Researcher: The target is an isomerase from Streptomyces termitum, with this sequence: MPQIAVDHSAPLDRRGFALALHALLAEATGVPAAACTTRFRRVEEAFTGTGTAERAVAHVDIVLRYGRHDDAKRRISKAVLALLRGHLAPPGDARLSVEIRDFENSYVEG

The starting minibinder is: GDDEEEEEEEEIRAFERKQEERRRRARRFARRLLRKARRVLRRGGGSSEARARAARLREAANAVLALARGLARDKRREFLARLRRRRRQ

Modelled complex:
């Protein structure tokens, strides 16, 4: 039931990243890899900071069931960031980020 | 009693088996990433781009192992704390 969204403009080995990510989350959380869902969304255009030039980005948003301490989530996020870097095409100055959030109580799936 | 001690010893052995299984899985995962890094190098013909990507995959393998070690330490701490609470009774 982990839900992952990846927003990116940088070229990415999508399948390779998703499979590795699901294995990482299964190891870190105990939830089966088969329960993970990753959606990829292409970012058409991104600007960062005060720059006038378009800049490559990739952001991974991970939603898990609640109950983990923040430092445990931070350790997982750091590993996911490293995994993301390993699955990007050779980037120049791409800006990368990862966040883990908890599901709200309203979450259901069908 | 003797039954309680036997159950605790079995619980400890089961915990250690789970820890060893976790270590094995993490090592297998890291090896898959390292194999991918080698494939990237072969396909890239020694280019600086291929070398950089392979280095990042090696970093990812190290991050997986570090994560696994941290999780194992947390689980051992929790397990030992549980045993301590039970023994105080």
């Amino acid at each position: 039931m982990p839900q992952i969204a990846v927003d990116h403009s940088a070229p990415l080995d999508r399948r390779g990243f998703a499979l590795a990510l699901h294995a990482l989350l299964a190891e870190a959380t105990g939830v089966p890899a088969a329960a993970c869902t990753t959606r990829f969304r292409r970012v058409e255009e991104a600007f960062t900071g005060t720059g006038t030039a378009e800049r490559a980005v990739a952001h991974v948003d991970i939603v898990l069931r609640y109950g983990r301490h923040d430092d445990a989530k931070r350790r997982i996020s750091k590993a996911v960031l490293a995994l993301l870097r390993g699955h990007l095409a050779p980037p120049g100055d791409a800006r990368l980020s990862v966040e883990i959030r908890d599901f709200e109580n309203s979450y259901v799936e069908g | 009693g003797d039954d309680e001690e036997e159950e605790e010893e079995e619980e400890i052995r089961a915990f250690e088996r789970k820890q060893e299984e976790r270590r094995r899985r993490a090592r297998r995962f890291a090896r898959r990433l390292l194999r991918k890094a080698r494939r990237v190098l072969r396909r890239g013909g020694g280019s600086s781009e291929a070398r950089a990507r392979a280095a990042r995959l090696r970093e990812a393998a190290n991050a997986v192992l570090a994560l696994a070690r941290g999780l194992a330490r947390d689980k051992r701490r929790e397990f030992l704390a549980r045993l301590r609470r039970r023994r105080r009774q």

Modeller: All the structures and binding effects discussed here are computed predictions, not experimental findings.

Researcher: Binder L67, on helix 2, rests against target L24, R75, I76 and A79. What does L67->G do?

Modeller: It is predicted to diminish binding sharply, and the mutant cannot be placed reliably on the target. Glycine probably leaves this largely hydrophobic patch unfilled and may also loosen the helix. The starting design remains the parent, the best design so far and the basis for new mutants.

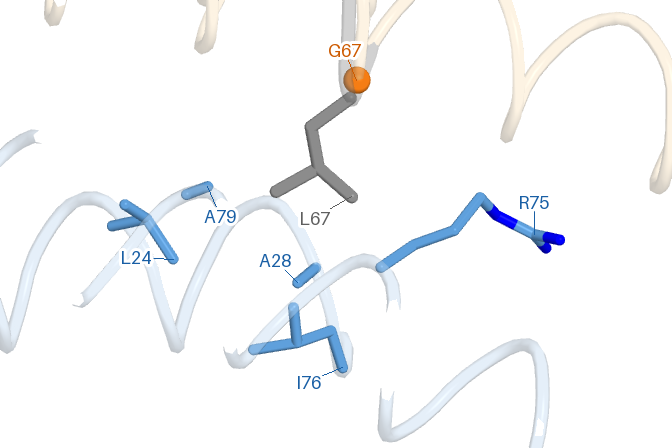
L67->G overlaid on the parent's pose near target L24, R75, I76 and A79, with the old side chain gray, the new residue orange and target residues blue. Only one of the repeated predictions is pictured each time, with dashes for its possible hydrogen bonds; the text counts only contacts that most of the models share.

Researcher: On binder helix 1, F29 lies against target A20, A23 and L24. How does F29->Y fare?

Modeller: Predicted binding is weaker. Tyrosine keeps those contacts and adds a hydrogen bond to the backbone of target A20. That bond may not repay the cost of fitting a longer, more polar side chain into a nonpolar site.

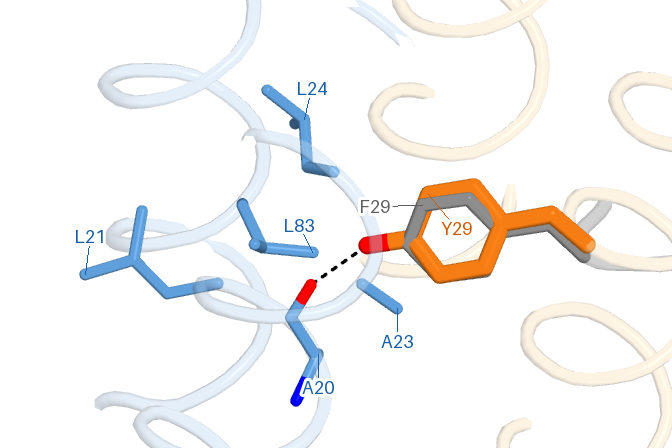
F29->Y beside target A20, L21, A23, L24 and L83.

Researcher: Binder R53 forms a salt bridge with target D13. What about R53->Q?

Modeller: The mutation is predicted to be neutral and is not kept. Glutamine hydrogen bonds to the backbone of target G86 and L88 instead, which plausibly offsets the lost charge pair.

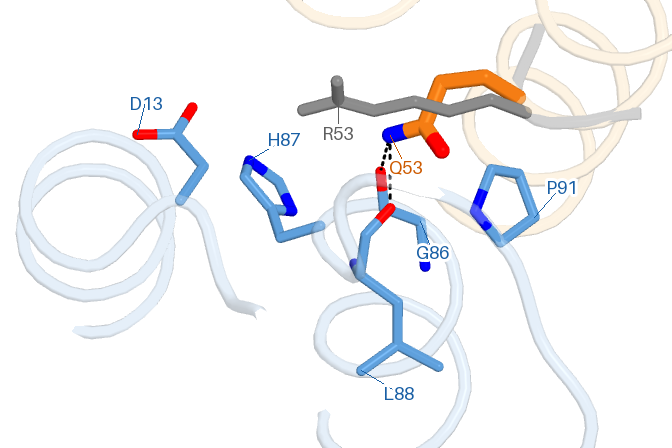
R53->Q with target D13, G86, H87, L88 and P91.

Researcher: Binder L33 sits against target L83. What happens with L33->M?

Modeller: This mutant is predicted to bind more weakly. Methionine only grazes target A20, L83 and H87. Although also hydrophobic, its flexible, unbranched chain seems to fit against L83 less snugly than leucine.

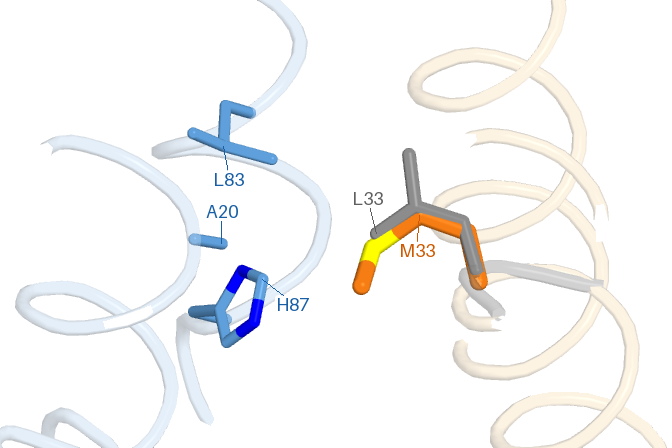
L33->M near target A20, L83 and H87.

Researcher: Binder K36 makes a salt bridge with target D13 and a hydrogen bond to H87, while binder A60 nestles against target A82 and L83. What does K36->E/A60->R do?

Modeller: The predicted effect is strongly negative, and no dependable bound arrangement emerges. Glutamate could repel target D13, and arginine could crowd a space suited to alanine. Their separate shares are unknown because they change together.

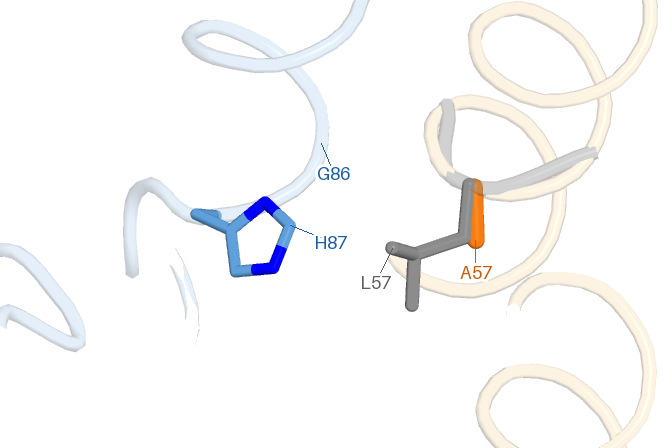
A60->R overlaid on the parent's pose, beside target residues A79 through R85.

Researcher: Binder A63, within helix 2, contacts target A79. How does A63->P turn out?

Modeller: Predicted binding is essentially unchanged, so the parent stays. Proline touches target A79 and A82. Binder V64 gains contact with target L24, and the binder's G70 backbone hydrogen bonds to target R75, though binder R73 also nears that like charge. Binder F29 loses target A20, and binder L71 loses target A28. These shifts may balance out, despite proline's tendency to disturb helices.

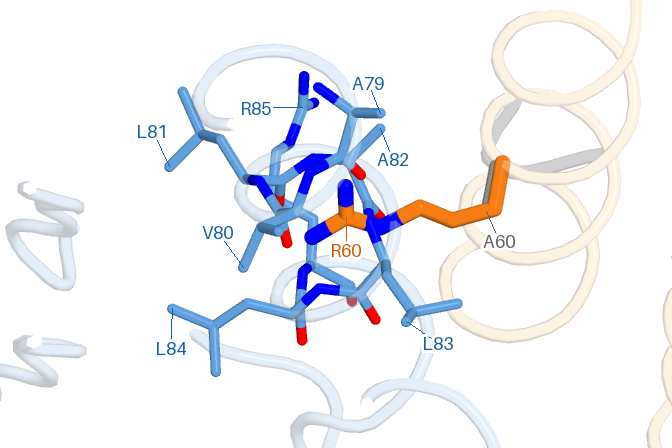
A63->P beside target K78, A79 and A82.

Researcher: What about A60->T alone, at the binder alanine that meets target A82 and L83?

Modeller: It is predicted to be highly deleterious. Threonine retains those neighbours and hydrogen bonds to the A82 backbone, but binder L33 loses target L83, and binder R73 approaches the similarly charged target R75. The branched side chain probably wedges into a tight spot and disturbs the fit elsewhere.

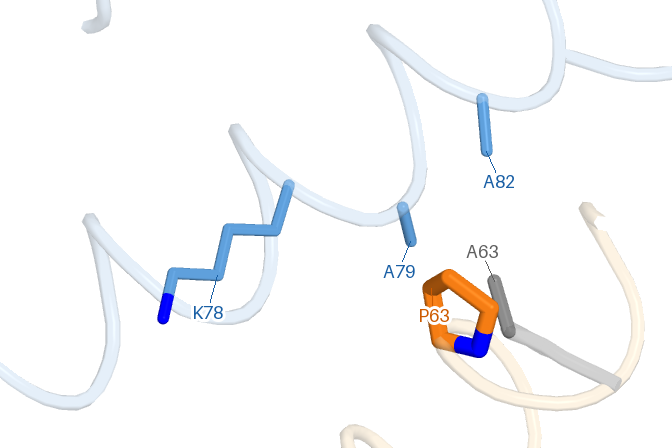
A60->T with target A79, A82 and L83.

Researcher: Before going further, the order needs correcting: binder L57, which covers target G86, changes in L57->A, directly after L33->M. What is its outcome?

Modeller: Predicted binding is much weaker. Alanine makes no lasting target contact, probably because it is too short to reach a surface where glycine offers no side chain.

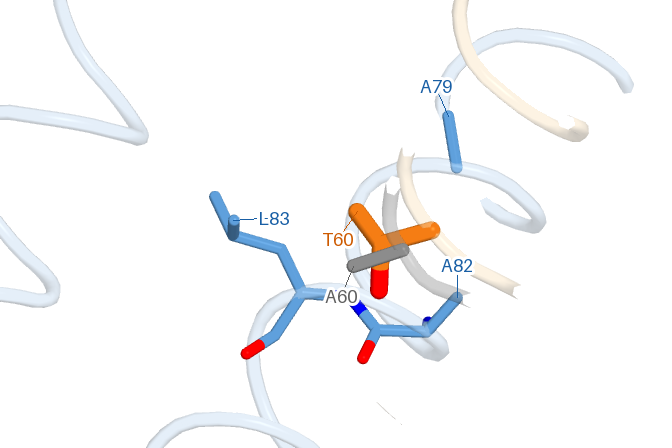
A60->T with target A79, A82 and L83.

Researcher: Binder R56 lies along target R85. What does R56->Q do?

Modeller: The predicted effect is negligible. Glutamine still leans on R85. Binder E49 and A52 gain contact with target P91, while binder A60 loses target A82, so the changes may cancel.

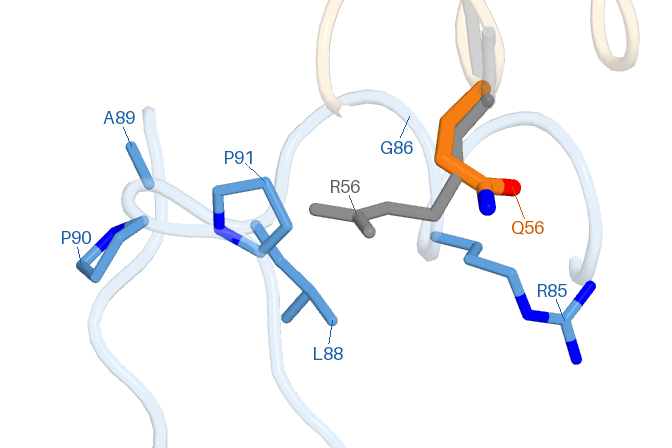
R56->Q near target R85, G86 and loop residues L88 through P91.

Researcher: And R56->E, which reverses the charge of that same neighbour of target R85?

Modeller: It too is predicted to be neutral. Glutamate rests against R85 without forming a salt bridge, and binder A52 reaches target P91. Charge alone seems to matter little here, and the parent keeps its arginine.

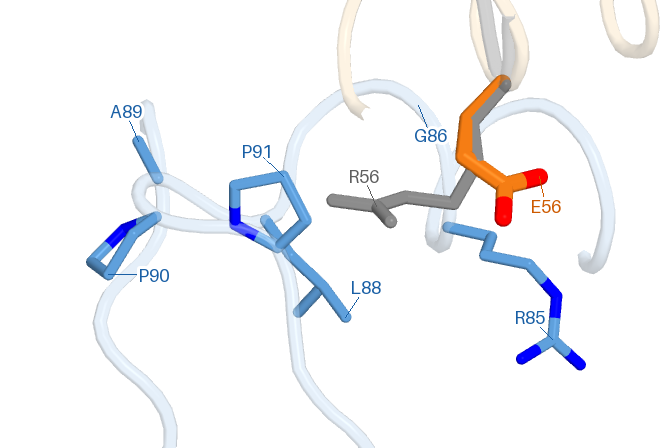
R56->E near target R85, G86 and loop residues L88 through P91.

Researcher: Binder R25 has a salt bridge with target E27, and binder E59 skims target A82 and R85. How does R25->K/E59->Q compare?

Modeller: Predicted binding stays about level. Lysine only brushes E27, and glutamine has just a faint contact with A82. The lost salt bridge may contribute little, as is common for pairs exposed to water.

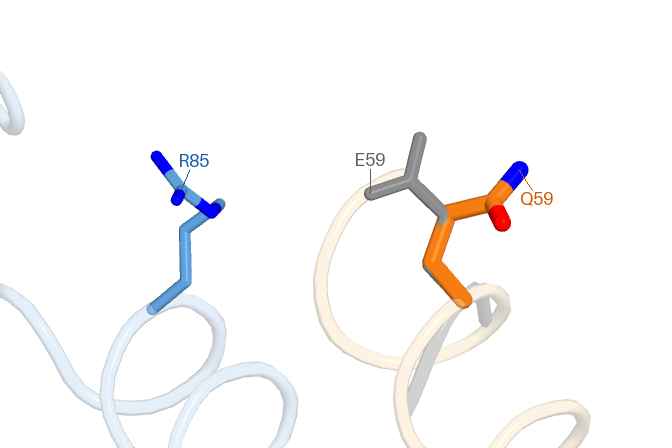
E59->Q beside target R85.

Researcher: Binder R22 lightly contacts target E27, and binder R56 meets target R85. What comes of R22->S/R56->E?

Modeller: The pair is predicted to leave binding much as it is, and neither mutation is kept. Serine hydrogen bonds to E27, and glutamate stays against R85. Binder A52 gains target P91 while binder A60 loses target A82, apparently an even trade overall.

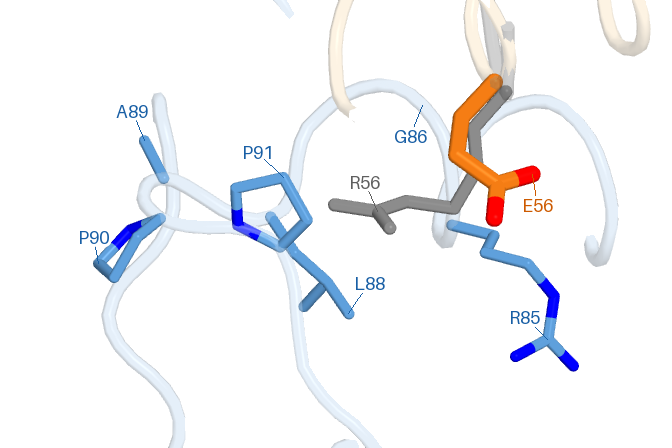
R56->E in the double mutant, with target R85, G86 and L88 through P91.

Researcher: Binder L57 covers target G86, and binder D74 forms a salt bridge with target R75. What about L57->S/D74->E?

Modeller: This mutant is predicted to bind far more weakly. Glutamate preserves the salt bridge, whereas serine hardly reaches G86. Given L57->A, losing leucine is the likelier cause, though D74->E is not examined alone.

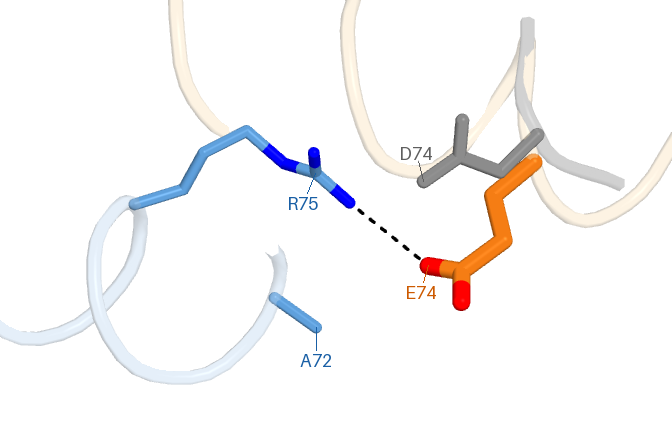
D74->E with target A72 and R75.

Researcher: F29->Y/L57->S changes both the binder ring against target A20, A23 and L24 and the leucine over target G86. What is predicted?

Modeller: A large negative effect is predicted, and the binder's position on the target becomes uncertain. Both mutations put hydroxyl groups where nonpolar side chains make contact, plausibly undermining both helices' hold at once.

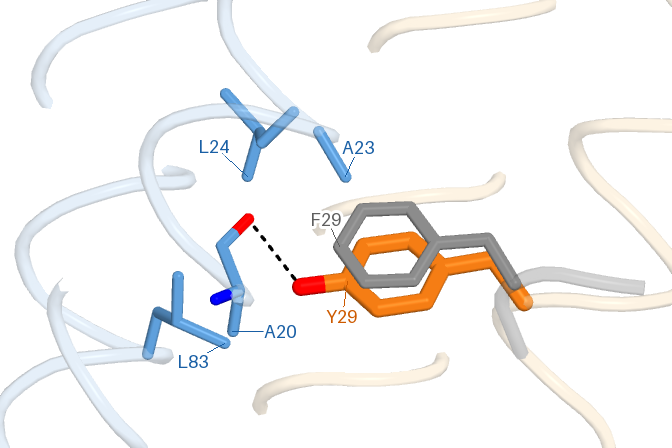
F29->Y in the double mutant, with target A20, A23, L24 and L83.

Researcher: How about F29->L, replacing that same ring against target A20, A23 and L24?

Modeller: It is predicted to boost binding, and this mutant becomes the parent. Leucine touches the same residues, so the contacts alone do not explain the gain. A smaller aliphatic side chain may settle more easily against this helix, which would also fit the tyrosine result.

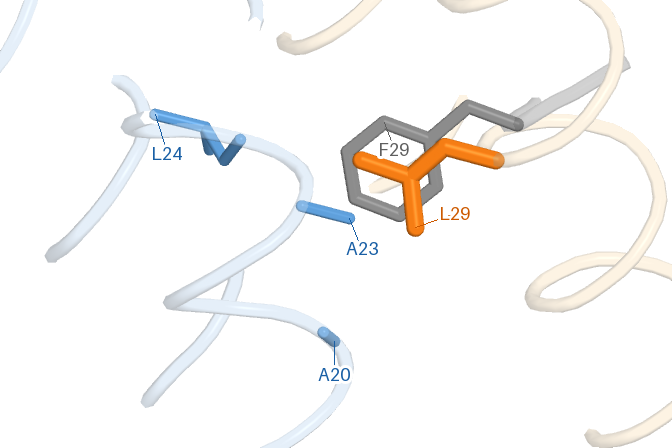
F29->L beside target A20, A23 and L24.

Researcher: In the parent carrying L29, binder E21 has no persistent contact with the target. What does E21->R do?

Modeller: It is predicted to be neutral and is not carried forward. Arginine likewise finds no steady partner, probably explaining the indifference. Elsewhere, binder R53 regains the salt bridge with target D13 seen in the starting design, without evident benefit.

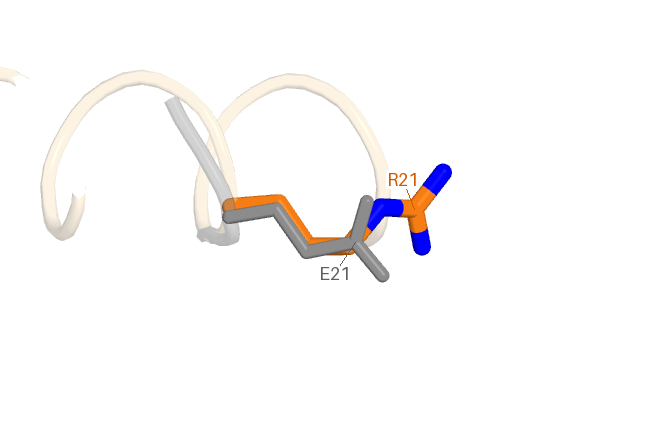
E21->R, with no target residue close enough to be drawn.

Researcher: In this parent, binder R53 hydrogen bonds to the backbone of target G86. Binder R56 contacts target R85 and P91, with its charge close to that of R85. How does R53->H/R56->N fare?

Modeller: The mutant is predicted to bind more tightly and becomes the parent, retaining L29. Histidine keeps the G86 hydrogen bond and settles against target A89 and P91. Asparagine touches R85 without the like-charge pairing. Binder E49 and A52 gain target P90 and P91 respectively, while binder A60 loses target A82. A closer fit to the loop may be responsible, since earlier removals of the positive charge at 56 are neutral, but neither mutation can be credited alone.

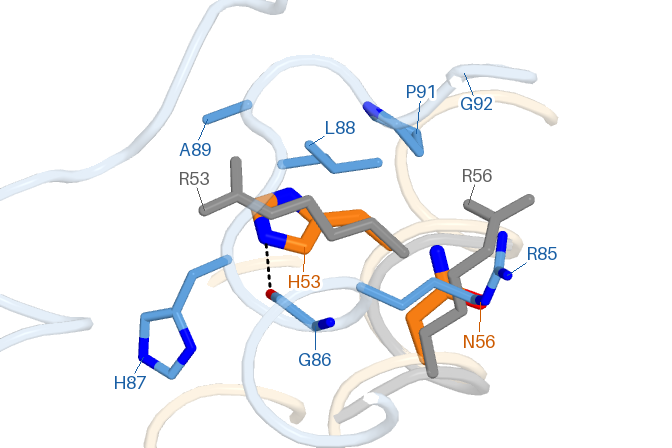
R53->H/R56->N with target R85, G86, H87, L88, A89 and P91.

Researcher: Binder N56 now rests on target R85, and binder L57 on target G86. What happens with N56->Y/L57->H?

Modeller: The pair is predicted to diminish binding greatly. Both contacts persist, and the new histidine hydrogen bonds to the G86 backbone. Binder H53, E59 and V64 gain packing with target G86, A82 and L24 respectively, but binder L29, L33 and E49 lose target A20, L83 and P90. The rings may shift the binder out of its fit. Other replacements of L57 make that position a suspect, though tyrosine could contribute.

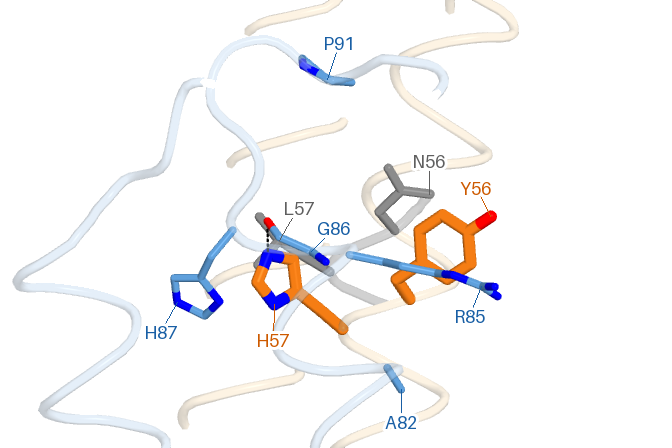
N56->Y/L57->H with target A82, R85, G86, H87 and P91.

Researcher: Binder R22 makes only glancing contact with target E27. What about R22->M?

Modeller: Predicted binding is about the same, so the parent stands. Methionine also just brushes E27, and binder R73 moves near the like charge of target R75. Position 22 seems too peripheral to matter much.

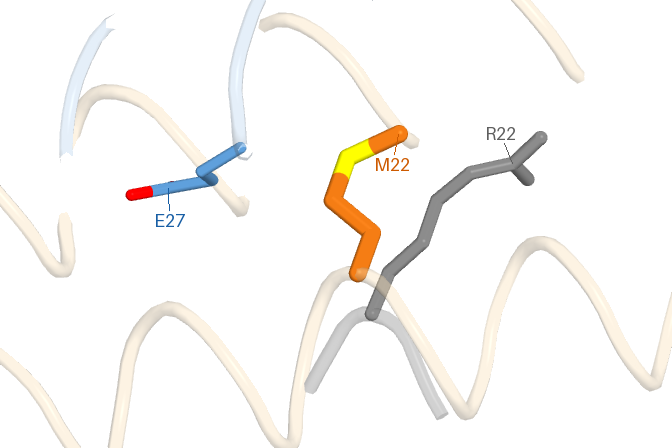
R22->M beside target E27.

Researcher: Which design is best overall?

Modeller: The one carrying F29->L/R53->H/R56->N, which has a confidently modelled interface and is predicted to bind far more tightly than the start. Its sequence is: GDDEEEEEEEEIRAFERKQEERRRRARRLARRLLRKARRVLRRGGGSSEARAHAANLREAANAVLALARGLARDKRREFLARLRRRRRQ

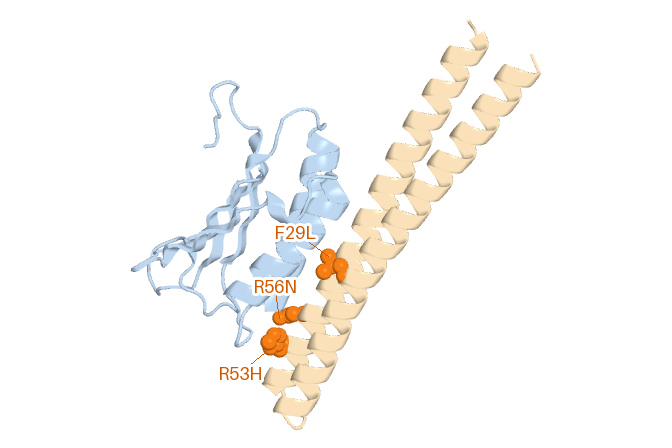
The final complex, with the target pale blue, the binder pale orange and the side chains changed from the start as orange spheres.

Researcher: What does this target want from a binder?

Modeller: The predictions favor a closely fitted, nonpolar centre. Binder leucines carry much of it: L29 against target A20, A23 and L24; L33 against target L83; L57 over target G86; and L67 among target L24, R75, I76 and A79. Binder position 60, facing target L83, is best kept as small as alanine.

Toward the target's loop, the favored combination is binder H53, which bonds to the target's G86 backbone and touches A89 and P91, with an uncharged binder N56 beside target R85. Binder K36 and D74 supply salt bridges to target D13 and R75, though their individual worth is unresolved. Binder positions 21, 22, 25, 59 and 63 tolerate the mutations tried.

The predictions argue against shrinking binder L57 or L67, enlarging A60, or placing methionine at 33 or tyrosine at 29. Extra hydrogen bonds at binder positions 29, 57 and 60 all occur in mutants with weaker predicted binding, so in the centre, nonpolar fit appears to count for more than added polar contacts.